The starting design was a 91-residue minibinder that laid helices 1 and 3 against the strands and loops of its target, a PilZ domain-containing protein from Gammaproteobacteria. All structures and binding effects described here were model predictions, not experimental findings.

Target sequence: MQDRRREPRIAVSVPLQVHDLARECYLGNLANISSGGLMLFAPTAIACNRIFQIGITLPEPLLTQEKNRLDLGVESLWQESCDEGEGFWVGFQIIDLQPQDKALLGRLIEALNH

Starting design: NFLLENLRRLIRKLRRIVSNRKKVKTGDKEETMAEIEKLKKELEKEETEAKNIISGGGLNDEELRDYKIILGNIQDMIEDLDDLIEELEAQ

Modelled complex:
Amino acid sequence: MQDRRREPRIAVSVPLQVHDLARECYLGNLANISSGGLMLFAPTAIACNRIFQIGITLPEPLLTQEKNRLDLGVESLWQESCDEGEGFWVGFQIIDLQPQDKALLGRLIEALNH
Amino acid sequence: NFLLENLRRLIRKLRRIVSNRKKVKTGDKEETMAEIEKLKKELEKEETEAKNIISGGGLNDEELRDYKIILGNIQDMIEDLDDLIEELEAQ
């Protein structure tokens, strides 16, 4: 934790996949995440105001034998087509998180936004 | 709002079922199926309540839009549960 230089950011090394857990399908790659929301880059449009049960694949520093993803309940808020290519930016509000996963979310936020 | 609070509780139950379904041993299949059926019945009750609120005529335009969104999400969660039932029956 103590470091005169910023810790290496995980976002620089590997995009994190996000899956719809109920339908067992890929939704997109995580673009950013905060305590209240997240944004994906998705290959297909995702309707707004829909509730999803999602899993975010954990990066290697956060992986354990018992836990390879962070599961969240989310609601889609907006989407915007990519200006220069195929795909969509999709914003979500986090609406449900297990209390025991709150610290893991914080660690993921720190790792990705530095 | 009582409907929204009940919906959030049901979302937590759905996410727990979805998150843990791969860990269900064959011997626990009937218990998991019963849990899904119970959640589905709770969602169907909330679906009926949402429909009654929408049809009651006392909502402004913004409220009506919000409740239609809630109804759609309830219906989507019911569909997800039906898909989970099919998944477990295929095992």

Helix 1 ran along target Leu21, Ala22, Ile51 and Gln53, with salt bridges to Glu24 and Asp96. Helix 3 hydrogen-bonded to the target backbone at Asn49 and Ile51 and paired aspartates with target Arg23 and Arg50. This design served as the first lead.

The first design carried R21S/K22R/N73S. Binder Arg21 and Lys22 had formed salt bridges with target Glu24, Arg21 had also bonded to the Leu21 backbone, and Asn73 to that of Asn49 and Ile51. The set was predicted to fall far short of the current lead. No reliable pose emerged. The serines may have been too short to keep those bonds, though no single mutation could be blamed.

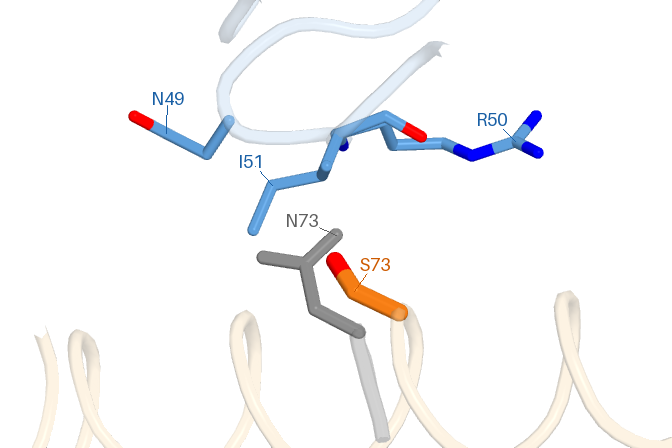
N73S overlaid on the earlier pose near target Asn49, Arg50 and Ile51, with the old side chain gray, the new one orange and target residues blue. Each close-up shows one of several predicted models, with close polar atoms joined by dashes; the discussion ignores those that don't recur across predictions.

V18W enlarged a valine that rested against target Leu21 and Ala22. This binder was predicted to bind far more weakly than the current lead. It had no convincing placement, so perhaps the indole was hard to accommodate in this particular background.

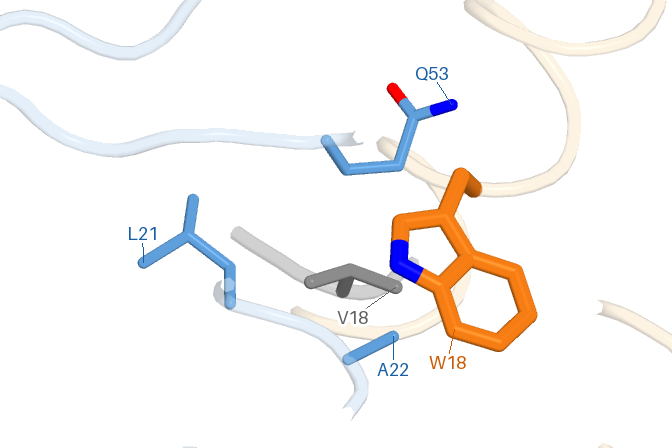
V18W overlaid on the earlier pose beside target Leu21, Ala22 and Gln53.

S19G removed a serine that hydrogen-bonded to target Asp71. In simulations of the complex, the variant was predicted to bind far less favorably than the current lead. Its position was uncertain. Glycine lacks the hydroxyl and tends to loosen helices, and either could have mattered.

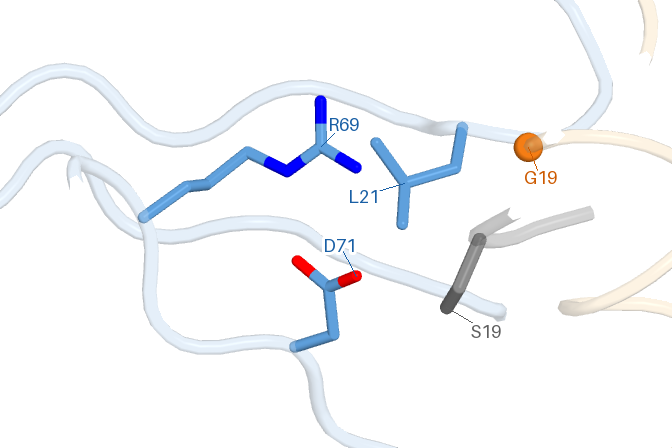
S19G with target Leu21, Arg69 and Asp71.

E87K reversed a binder charge lying close to the like-charged target Glu24. It was predicted to underperform the current lead by a wide margin. The model could not dock it with confidence. Relieving repulsion would ordinarily help, so the contacts left this unexplained.

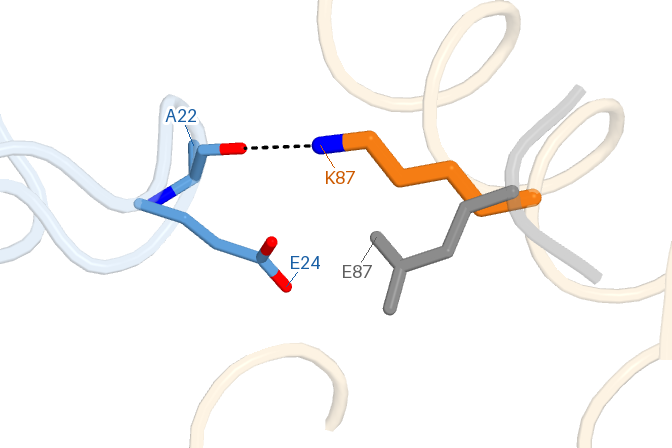
E87K with target Ala22 and Glu24.

D76P replaced the aspartate paired with target Arg50. Predicted binding was much weaker than for the current lead. No dependable complex formed, plausibly because proline both removed the charge and disrupted helix 3.

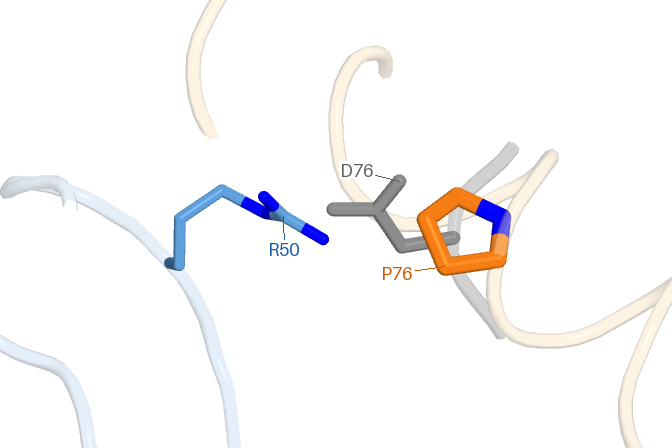
D76P with target Arg50.

S19Y put an aromatic ring in place of the serine bonded to target Asp71. In the modelled complex, the variant was expected to bind much less favorably than the current lead. Its pose was unresolved. Together with the glycine result, this suggested that a small hydrogen-bonding side chain suited the site in this arrangement.

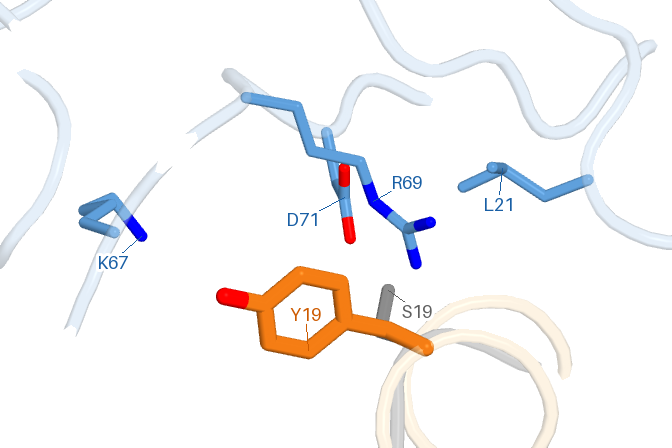
S19Y overlaid on the earlier pose near target Leu21, Lys67, Arg69 and Asp71.

I11M/L14A/D76E changed the residues touching target Ile51, Gln53 and Arg50, respectively. The set was predicted to perform far below the current lead. It gave no trustworthy pose. Lost hydrophobic bulk or a misplaced carboxylate could have contributed, but the effects were inseparable.

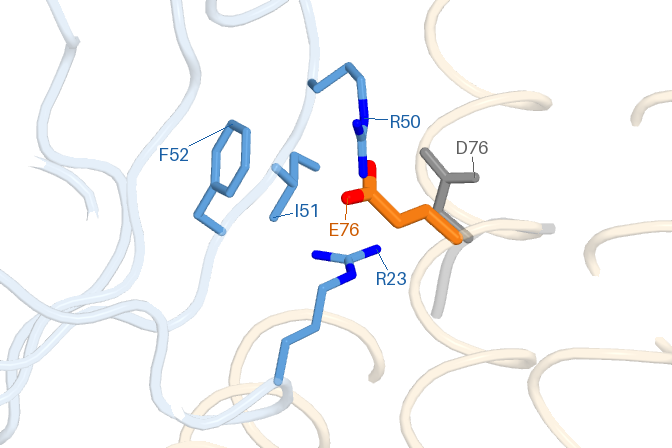
D76E overlaid on the earlier pose near target Arg23, Arg50, Ile51 and Phe52.

G72D altered a helix 3 glycine with no steady target contact. This binder was predicted to bind more strongly than the current lead, and replaced it. Asp72 made no steady contact either, and the salt bridge from binder Lys22 to target Glu24 disappeared. The contacts did not explain the gain; a firmer helix or general attraction to the target's arginines might have.

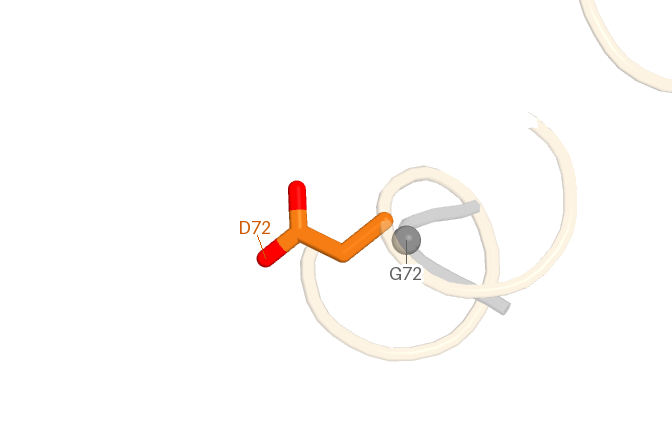
G72D, with no target residue close enough to draw.

N73Y replaced the asparagine bonded to the backbone of target Asn49 and Ile51. The variant's computed binding was far less favorable than that of the current lead. No credible placement was found. A bulky phenol probably could not reproduce the compact amide's close backbone bonds.

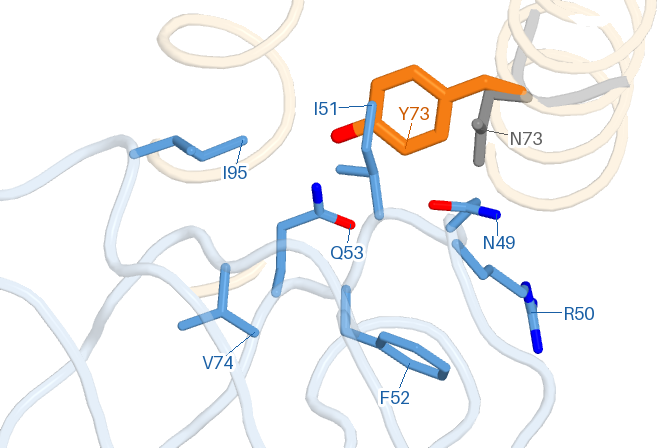
N73Y overlaid on the earlier pose near target Asn49, Arg50, Ile51 and Phe52.

I11L rearranged the branching of a side chain nestled against target Ile51 and Ile95. It was predicted to trail the current lead badly. Leucine kept both partners and binder Asn73 gained contact with Arg50, but Leu14, Arg15 and Ser19 lost contacts with target Gln53, Gln98 and Asp71, respectively. The altered shape may have changed how the rest of helix 1 sat.

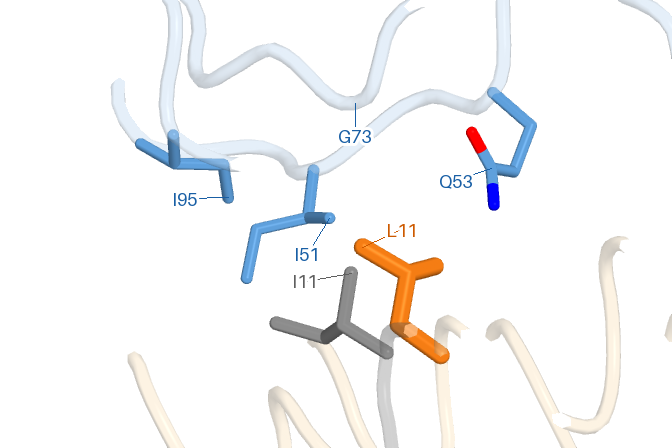
I11L with target Ile51, Gln53, Gly73 and Ile95.

L14E introduced a charge where leucine had leaned on target Gln53. This binder was expected to bind far more weakly than the current lead. Its docking was unreliable, consistent with the cost of partly burying a carboxylate in place of a hydrophobic group.

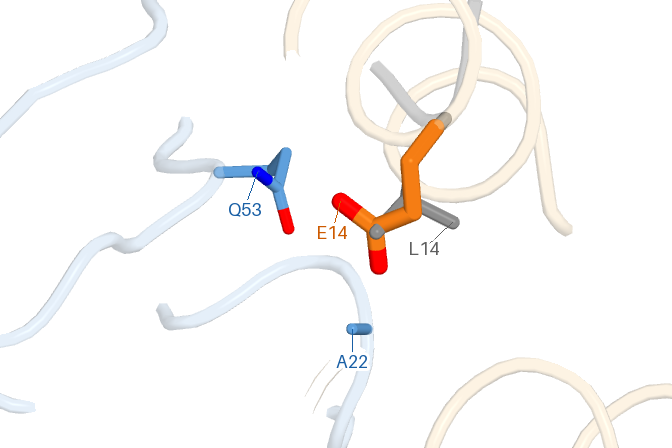
L14E overlaid on the earlier pose near target Ala22 and Gln53.

L4K changed an early helix 1 leucine that had no consistent target partner. In simulations of the complex, the variant was predicted to bind more favorably than the current lead, and the mutation was carried forward with G72D. Lys4 also lacked a steady partner, so the contacts offered no explanation. Lysine may simply have suited an exposed position better.

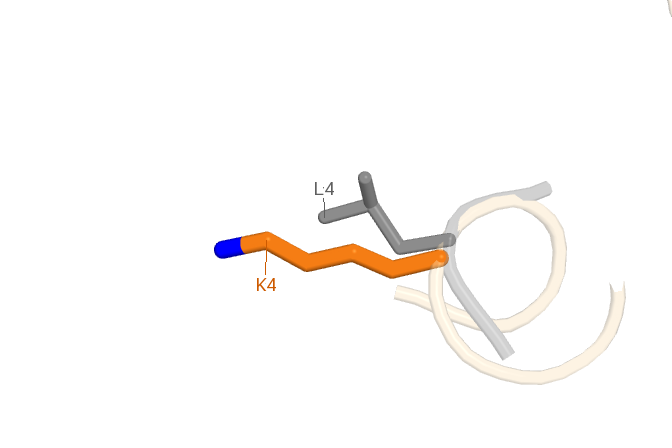
L4K, with no target residue near enough to show.

V18W/N20L/V24I changed the valine touching target Leu21, Ala22 and Gln53, along with two binder residues lacking steady contacts. The set was predicted to outperform the current lead and took its place. Trp18 kept the same three partners, while Leu20 and Ile24 stayed clear of the target. The pose shifted: binder Leu7 reached target Ile51 and Glu75, Arg8 moved from Ile95 to Asp96, and Arg12 and Arg15 lost packing against Asp96 and Asp71, respectively. Since V18W alone had fared poorly in the starting design, its accommodation probably depended on the accompanying or earlier mutations. None could be credited individually.

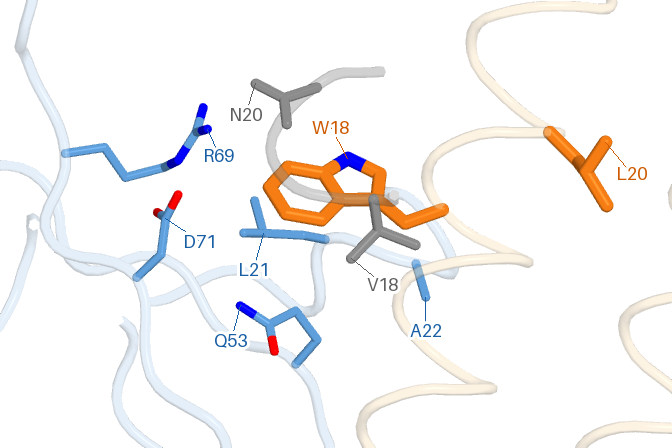
V18W and N20L with target Leu21, Ala22, Gln53, Arg69 and Asp71.

N73H exchanged the asparagine that bonded to the target Asn49 and Ile51 backbone and lay against Arg50. Predicted binding was weaker than for the current lead. Histidine preserved those interactions, but helix 1 adjusted: Arg8 returned from target Asp96 to Ile95, and Ile11 gained contacts with target Gln53 as Trp18 lost its own. The ring apparently supplied the bonds at some cost to the overall fit.

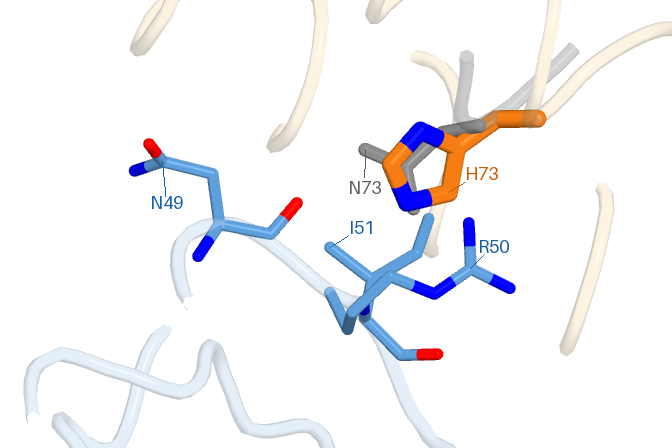
N73H with target Asn49, Arg50 and Ile51.

L14T/R15N/D80Q changed three contacting residues. Leu14 had sat among target Ala22, Ile51, Phe52 and Gln53, Arg15 had bonded to Gln53 and Asp96, and Asp80 had paired with Arg23. In the modelled complex, the variant was predicted to bind less favorably than the current lead. Thr14 and Asn15 only grazed the target, and Gln80 touched Arg23 without a salt bridge, although binder Asp76 picked one up. Ile11 and Trp18 also lost contacts. Reduced reach and charge probably shared the blame.

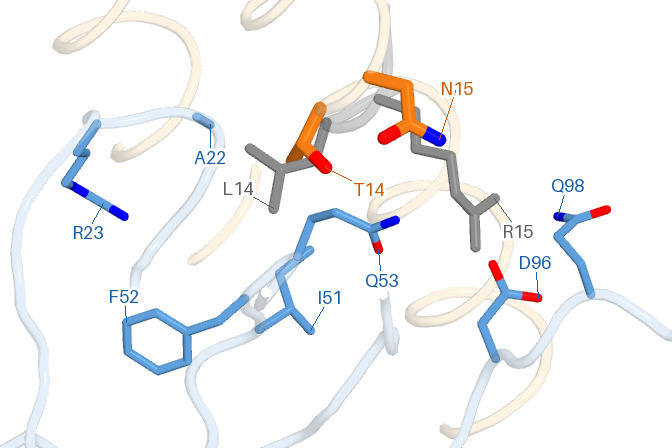
L14T and R15N with target Ala22, Ile51, Phe52, Gln53 and Asp96.

K4P/K25R/N73Y replaced Lys4, which by now touched target Ile95, Lys25, which paired with Glu24, and the backbone-bonding Asn73. The set was predicted to underperform the current lead severely. No pose was convincing. Tyr73 had already been poorly tolerated alone, and proline may have disturbed helix 1 as well.

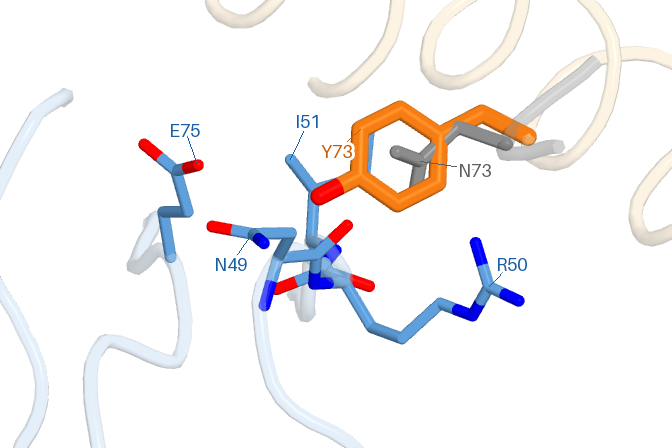
N73Y with target Asn49, Arg50, Ile51 and Glu75.

The best design overall carried L4K/V18W/N20L/V24I/G72D. It was predicted to bind far better than the start, with a confidently modelled interface in which Asp72 now formed a salt bridge with target Arg50.

Final design: NFLKENLRRLIRKLRRIWSLRKKIKTGDKEETMAEIEKLKKELEKEETEAKNIISGGGLNDEELRDYKIILDNIQDMIEDLDDLIEELEAQ

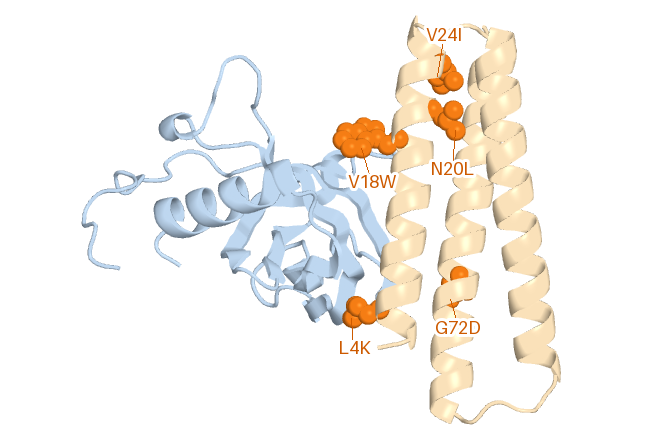
The whole final complex, with the target pale blue, the binder pale orange and side chains differing from the start as orange spheres.

The predictions favored a hydrophobic stripe on helix 1. Binder Leu7, Ile11 and Leu14 covered target Ile51 and its surroundings, with isoleucine preferred over leucine at 11 and leucine over glutamate at 14. Trp18 fitted over target Leu21 and Ala22, but only alongside other mutations. On helix 3, they favored compact Asn73 for bonding to the backbone of target Asn49 and Ile51.

Complementary charges bordered this core in the favored model: binder Arg12 and Arg15 faced target Asp96, Lys25 faced Glu24, Asp72 and Asp76 faced Arg50, and Asp80 faced Arg23. The predictions argued against rings at 73, proline in the contacting helices, and shortening the central helix 1 side chains together. In the starting pose, they also disfavored glycine or tyrosine at 19 and lysine at 87.